# Designing a minibinder against a DUF2461 family protein

This site poses two chemical problems at once. An exposed strand edge offers backbone groups that need hydrogen-bond partners, while the neighbouring helices present hydrophobic side chains bordered by charges. The target is a bacterial DUF2461 family protein, possibly just one domain of it, and the binder has 75 residues.

Target sequence: DLKKLRQEIDYNFADFQKIIQHKNFRAVYGDLDLSAELSLSRAPKGYEEDNPAIKYIKLKSFIATHTIADSTLTDKSLVKQITQSFKALHPL

Starting binder: SNVFFFLFMIIYEVDFENAEGFTEETMKRIGEEVKEELSREYGRPIFVEQEYIVYEDGSLKIKIYIYLPEDDDNQ

This is the structural model for those sequences.
Amino acid sequence: DLKKLRQEIDYNFADFQKIIQHKNFRAVYGDLDLSAELSLSRAPKGYEEDNPAIKYIKLKSFIATHTIADSTLTDKSLVKQITQSFKALHPL
Amino acid sequence: SNVFFFLFMIIYEVDFENAEGFTEETMKRIGEEVKEELSREYGRPIFVEQEYIVYEDGSLKIKIYIYLPEDDDNQ
């Protein structure tokens, strides 16, 4: 439910930022995918464009992408690399 | 637990120059192993979906989608 999610992001923005600004998250994923096709063009009803969390409040989906370079990866090393990279989502 | 943890879909895009040795069985095994490892580590179900594209030059792109199920109680 996007309404509840937007309220959580707005109210708890500091906690949200701890996740997406953690150095491990940033090193692996950069930021959430802020592509225009995943975002509203305007602030949703009840929010202002100058809201400090507005770029995340506008998201329709919350996607983090990591591209793994073409390499000598085997299926076993790929599994390990994916699982290790997933831990960067939560500094655990 | 952190309410935001369950919002993200994580996508891994993996590019290989050569599709040799990758089959549907290999893709299923990769997905199952990732799901099993993460579910064990986080103590909860983790959903994994995958797809791949083999290009005309013989190269391969794999996309692996990882997400958590909607939580009915995450406290």

All structures and binding effects here are computed predictions, not measurements. Mutations always belong to the binder, and the partners they contact belong to the target. Each variant is compared with the parent sequence, the best design up to that point.

## L68F

Binder Leu68, in a loop, only grazes target Phe86. With L68F, the modelled interaction gets stronger. The new ring rests against Phe86, probably filling space that leucine leaves open. This variant becomes the parent sequence.

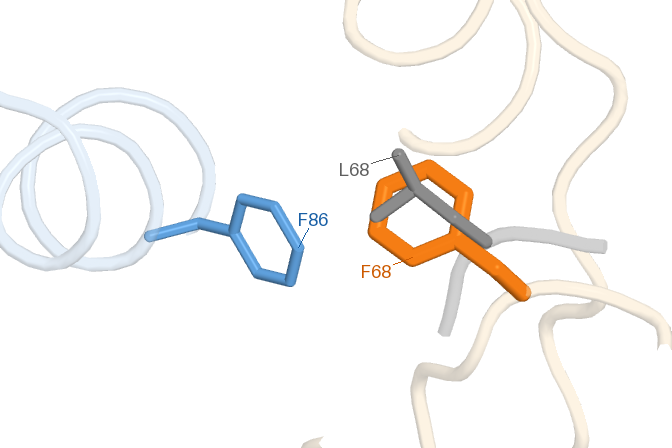
L68F beside target Phe86, with the old side chain gray, the new one orange and target residues blue. Here and below, any dashes link polar atoms that lie close in one sampled model; some don't hold up in repeat predictions, and the text doesn't count them.

## I11F, Y12F and F22R

On the binder's first strand, Ile11 touches target Ile63 and Thr65, while Tyr12 hydrogen-bonds to Tyr29 and the Phe86 backbone. Loop residue Phe22 brushes Leu73 and Asp75. The modelled interaction weakens. Arg22 forms a salt bridge with Asp75, but Phe11 loses Ile63 and Phe12 lacks the hydrogen-bonding hydroxyl. The losses may outweigh the gain.

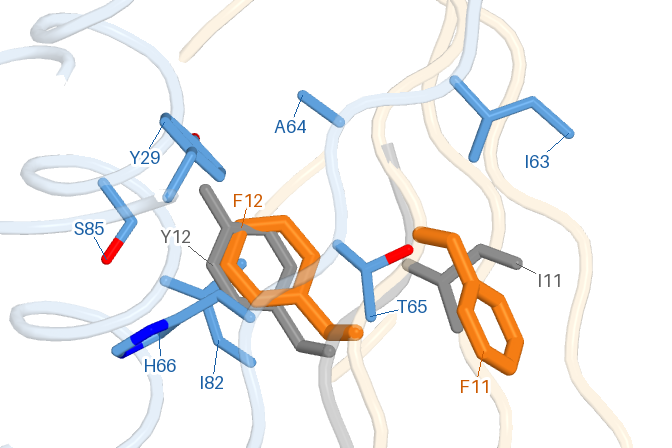
Y12F and I11F near target Tyr29, Ile63, Thr65 and Ile82.

## Y12D, E33W and L38M

Binder Tyr12 lies against target Ile82 and its neighbours; from the binder's helix, Glu33 meets Val79, and Leu38 meets Thr83 and Phe86. Here the modelled interaction is much weaker. Trp33 adds contacts and Met38 keeps leucine's partners. Asp12 hydrogen-bonds to Ser85, but placing a charge beside hydrophobic Ile82 is plausibly costly.

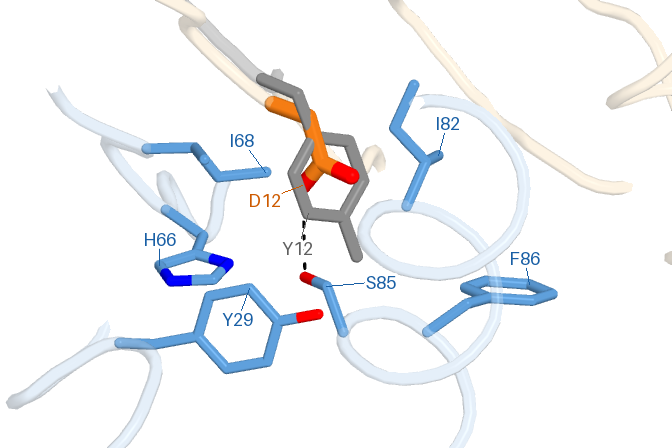
Y12D among target Tyr29, His66, Ile82, Ser85 and Phe86.

## D15T, E17Y and I30Y

Binder Asp15 pairs through its backbone with target Ile68, Glu17 has no lasting partner, and helical Ile30 touches Asp75 and Val79. The result is a weaker modelled interaction. Thr15 adds a backbone bond to Asp70, Tyr17 skims Ala69, and Tyr30 hydrogen-bonds to Asp75. These gains leave the decline unexplained.

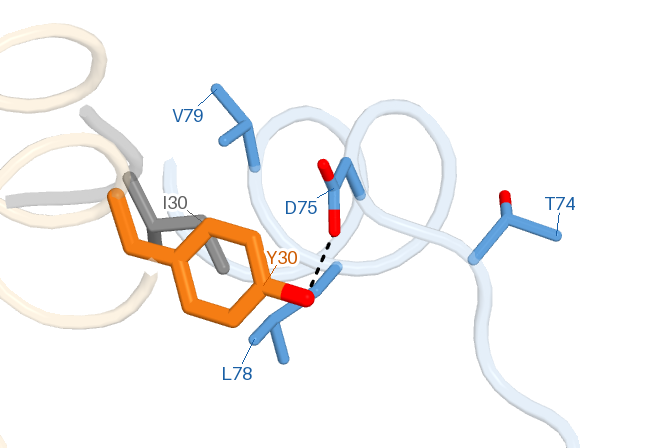
I30Y near target Asp75, Leu78 and Val79.

## F4M, D15E and Y42Q

Binder loop residue Phe4 covers a patch including target Ile9, Phe16 and Ile19. Asp15 pairs with Ile68, and helical Tyr42 contacts Phe86, Lys87 and His90. The modelled interaction loses strength. Glu15 keeps its pairing and Gln42 hydrogen-bonds to His90, but Met4 shifts to Phe86 and Leu89. Leaving the original patch may contribute.

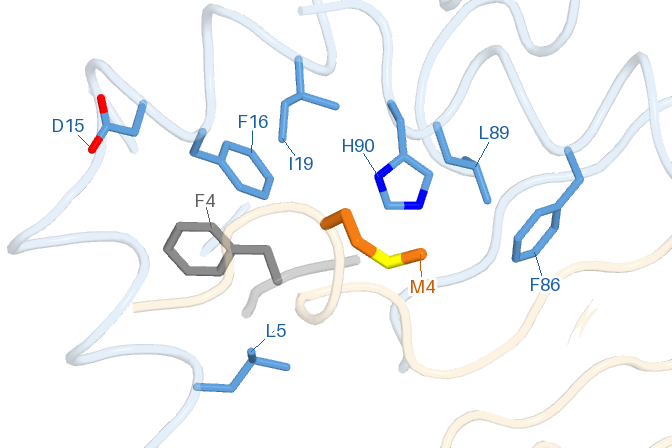
F4M with target Phe16, Ile19, Phe86 and Leu89.

## F5Y, F8L and F22W

In the binder's loops, Phe5 touches target Phe86, Leu89 and His90; Phe8 nestles among Phe16, Leu32 and Phe62; and Phe22 brushes Leu73 and Asp75. The modelled interaction is essentially unchanged, so the parent sequence stays. Tyr5 reaches Ile19, Leu8 touches only Phe62 and Leu89, and Trp22 meets Asp75 and Leu78. Gains and losses may cancel.

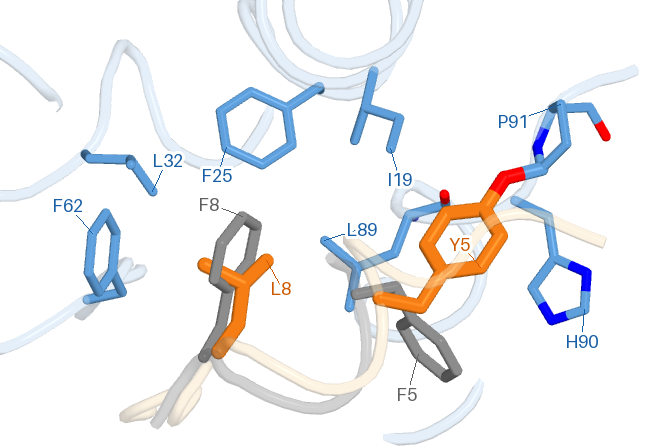
F8L and F5Y near target Ile19, Phe62, Leu89 and His90.

## V14M, I30S and Y42T

Binder Val14 sits against target Ile68 and Leu78, Ile30 against Asp75 and Val79, and Tyr42 against Phe86, Lys87 and His90. Together the mutations weaken the modelled interaction. Met14 extends to Ile82, but Ser30 makes only glancing contact and Thr42 keeps only Phe86. The smaller helix residues probably cover the target less well.

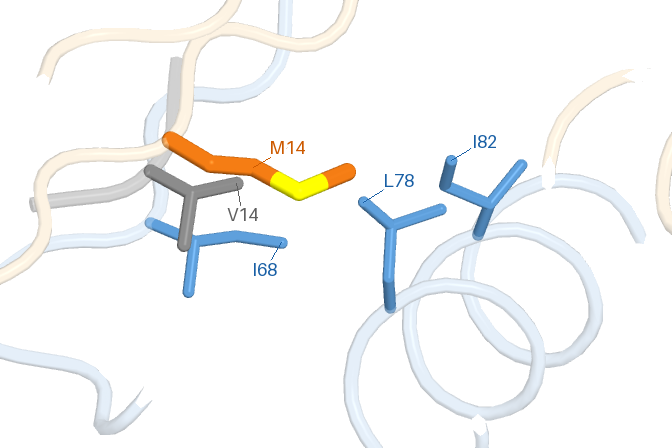
V14M beside target Ile68, Leu78 and Ile82.

## F5Y and I10V

Binder Phe5 contacts target Phe86, Leu89 and His90, and strand residue Ile10 contacts Tyr29, Phe86 and Leu89. The modelled interaction strengthens, and both mutations enter the parent sequence. Tyr5 merely brushes His90, while Val10 keeps isoleucine's partners. The smaller side chain may let the strand settle, though neither mutation is tested alone.

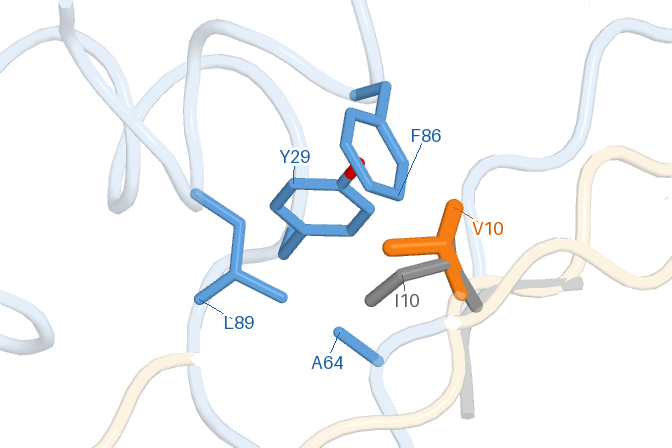
I10V among target Tyr29, Phe86 and Leu89.

## F22L and T26F

Binder Phe22 lightly touches target Leu73 and Leu78, and helical Thr26 grazes Asp75. This pair gives a weaker modelled interaction. Phe26 lies against Asp75, but Leu22 falls away from the target and binder Phe16 loses Leu73. Poorer coverage of that leucine may matter.

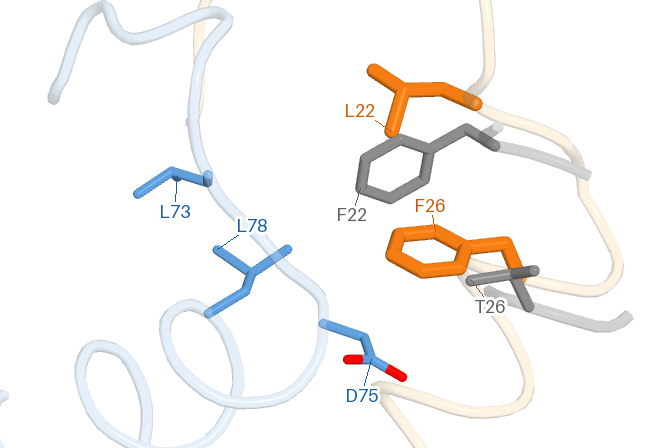
T26F and F22L near target Leu73, Asp75 and Leu78.

## F22L and K28E

Binder Phe22 again starts near target Leu73 and Leu78, while helical Lys28 has no regular partner. The modelled interaction gets weaker. Neither new side chain holds a contact. As the mutation shared with the previous variant, F22L is the likelier cause.

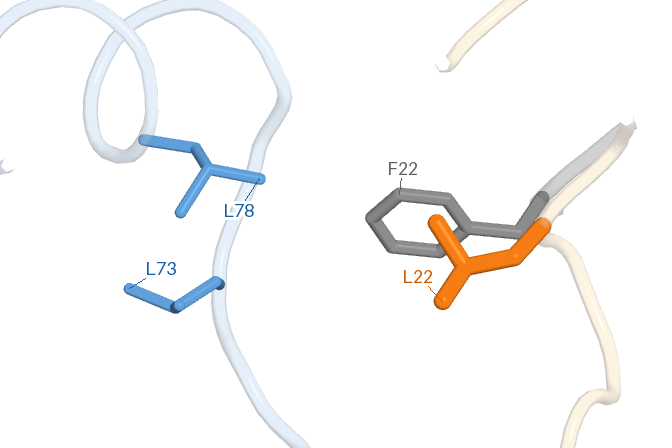
F22L near target Leu73 and Leu78.

## Y42R and I66Y

Binder Tyr42 touches target Phe86, Lys87, His90 and Leu92 and hydrogen-bonds to the His90 backbone. Ile66, on the third strand, also meets Phe86. The modelled interaction becomes far weaker. No reliable bound arrangement emerges, so crowding by Tyr66 or repulsion between Arg42 and Lys87 remains conjecture.

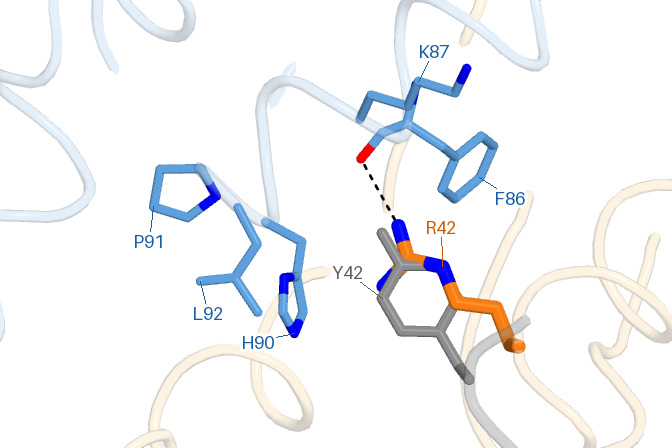
Y42R with target Phe86, Lys87, His90 and Leu92.

## L7N, M9L and V14I

Binder loop residue Leu7 touches target Leu5 and Phe62, Met9 pairs with the Phe62 and Ala64 backbones, and Val14 touches Ile68. A large weakening of the modelled interaction follows. Leu9 adds Ile63 and Ile14 adds Leu78, but Asn7 disengages. A polar amide probably suits its hydrophobic surroundings poorly.

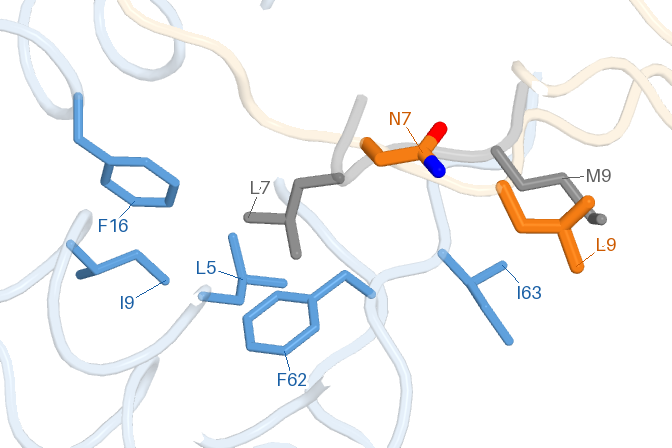
M9L and L7N near target Leu5, Phe62 and Ile63.

## F8M

Binder Phe8 sits among target Phe16, Ile19, Leu32, Phe62 and Leu89. With F8M alone, the modelled interaction weakens. Met8 loses Ile19 and Phe62, suggesting that a ring fills this hollow better, although leucine was tolerated earlier alongside other mutations.

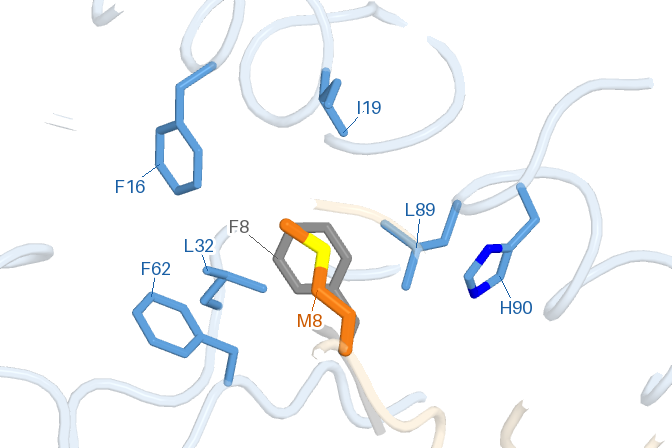
F8M among target Phe16, Ile19, Leu32, Phe62 and Leu89.

## M9Q and R29L

Binder Met9 pairs with target Phe62 and Ala64, and helical Arg29 forms a salt bridge with Asp75. The modelled interaction weakens sharply. Gln9 preserves the backbone bonds, whereas Leu29 loses the salt bridge. That loss may contribute, but its share cannot be separated.

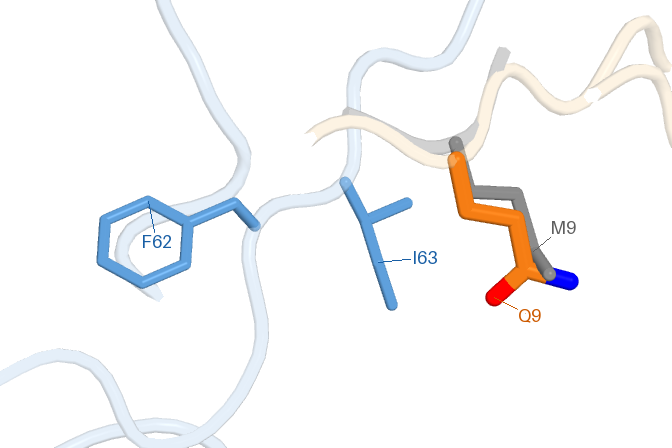
M9Q beside target Phe62 and Ile63.

## Y12V, T26F and K28E

Binder Tyr12 spreads across target His66, Ile68, Leu78, Ile82 and Ser85 and hydrogen-bonds to Gln81. Thr26 grazes Asp75, and Lys28 has no partner. The modelled interaction gets much stronger, making this the parent sequence.

Val12 touches just Ile68 and Ile82, Phe26 now covers Leu73, and Glu28 remains free. Compact, strand-favouring valine may seat the binder better. T26F and K28E each appeared in a weaker variant, but with F22L, so the credit remains shared. The Arg29 salt bridge disappears, so it seems dispensable here.

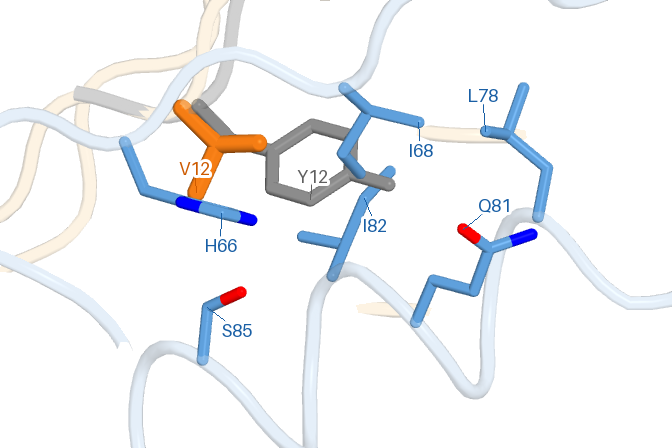
Y12V near target His66, Ile68, Gln81 and Ile82.

## V12L, E17N and G21V

Binder Val12 touches target Ile68 and Ile82, while loop residues Glu17 and Gly21 skim Ser71 and Leu73, respectively. The modelled interaction is far weaker. Leu12 adds His66 and Ser85, Asn17 makes a backbone hydrogen bond to Asp70, and Val21 loses contact. Leucine may fit the strand less well, or replacing glycine may strain the loop.

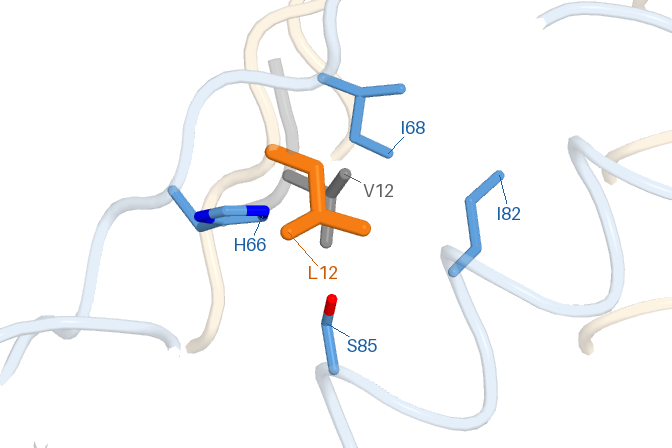
V12L among target His66, Ile68, Ile82 and Ser85.

## L7M, D15T and I46Y

Binder Leu7 contacts target Leu5 and Phe62, Asp15 makes backbone bonds with Ile68, Asp70 and Ser71, and loop residue Ile46 touches Phe86. These mutations leave the modelled interaction weaker. Met7 adds Ile9 and Phe16, and Tyr46 keeps Phe86. Thr15 loses the Ser71 bond, perhaps loosening the strand's end.

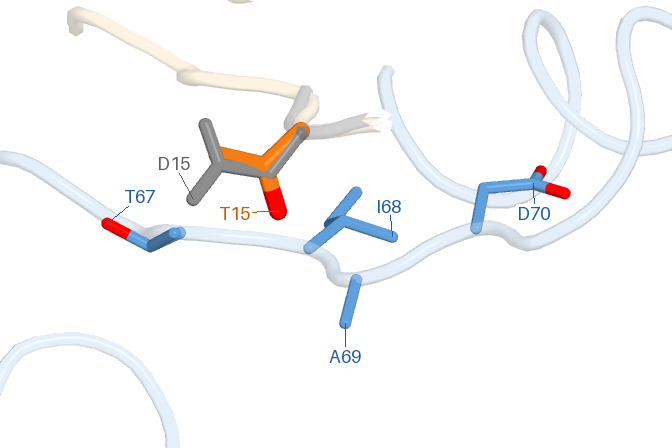
D15T beside target Ile68, Ala69 and Asp70.

## I11Y

Binder Ile11 lies over target Ile63 and Thr65 and pairs with Ala64 and His66. The modelled interaction holds about steady, and the parent sequence is retained. Tyr11 keeps the same partners, suggesting room for a larger side chain but little reward.

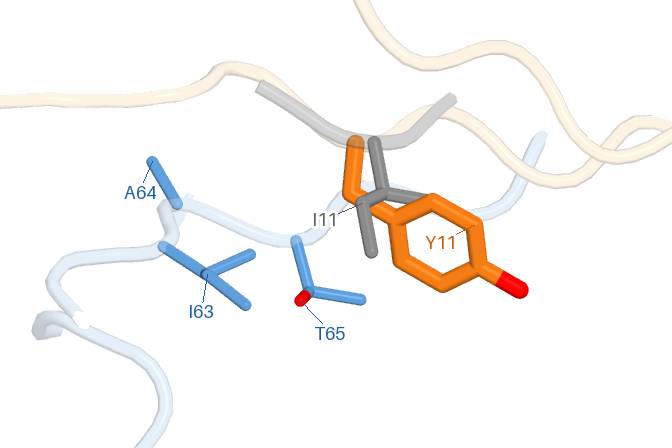
I11Y beside target Ile63, Ala64 and Thr65.

## The final design

The best design is the Y12V, T26F and K28E variant, which also carries L68F, F5Y and I10V. Its modelled interaction is far stronger than the starting binder's, and its interface is predicted with confidence.

Final binder: SNVFYFLFMVIVEVDFENAEGFTEEFMERIGEEVKEELSREYGRPIFVEQEYIVYEDGSLKIKIYIYFPEDDDNQ

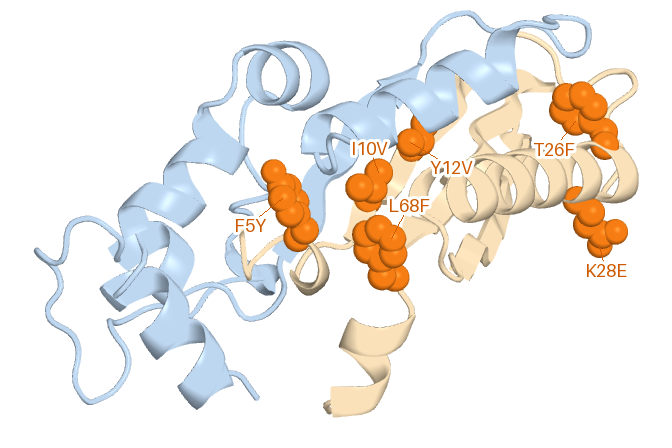
The final complex, with the target pale blue, the binder pale orange and side chains that differ from the start as orange spheres.

## What this target wants

The predictions favor a binder strand whose positions 9, 11, 13 and 15 pair with the target backbone from Phe62 to Ser71. Between them, compact valines at 10, 12 and 14 meet target Phe86, Leu89, Ile82, Ile68 and Leu78.

Around that strand, the models favor larger hydrophobic side chains. Binder Phe4, Leu7 and Phe8 cover the surface formed by target Leu5, Phe16, Ile19 and Phe62. Binder Phe22 and Phe26 cover target Leu73, and binder Tyr42 and Phe68 flank target Phe86 and His90.

Methionine at binder position 8 is predicted to weaken binding. With less certainty, because the mutations come in groups, the models also discourage a charge at 12, a polar residue at 7, leucine at 22 and loss of the ring at 4 or 42. Added contacts alone do not ensure a stronger modelled interaction.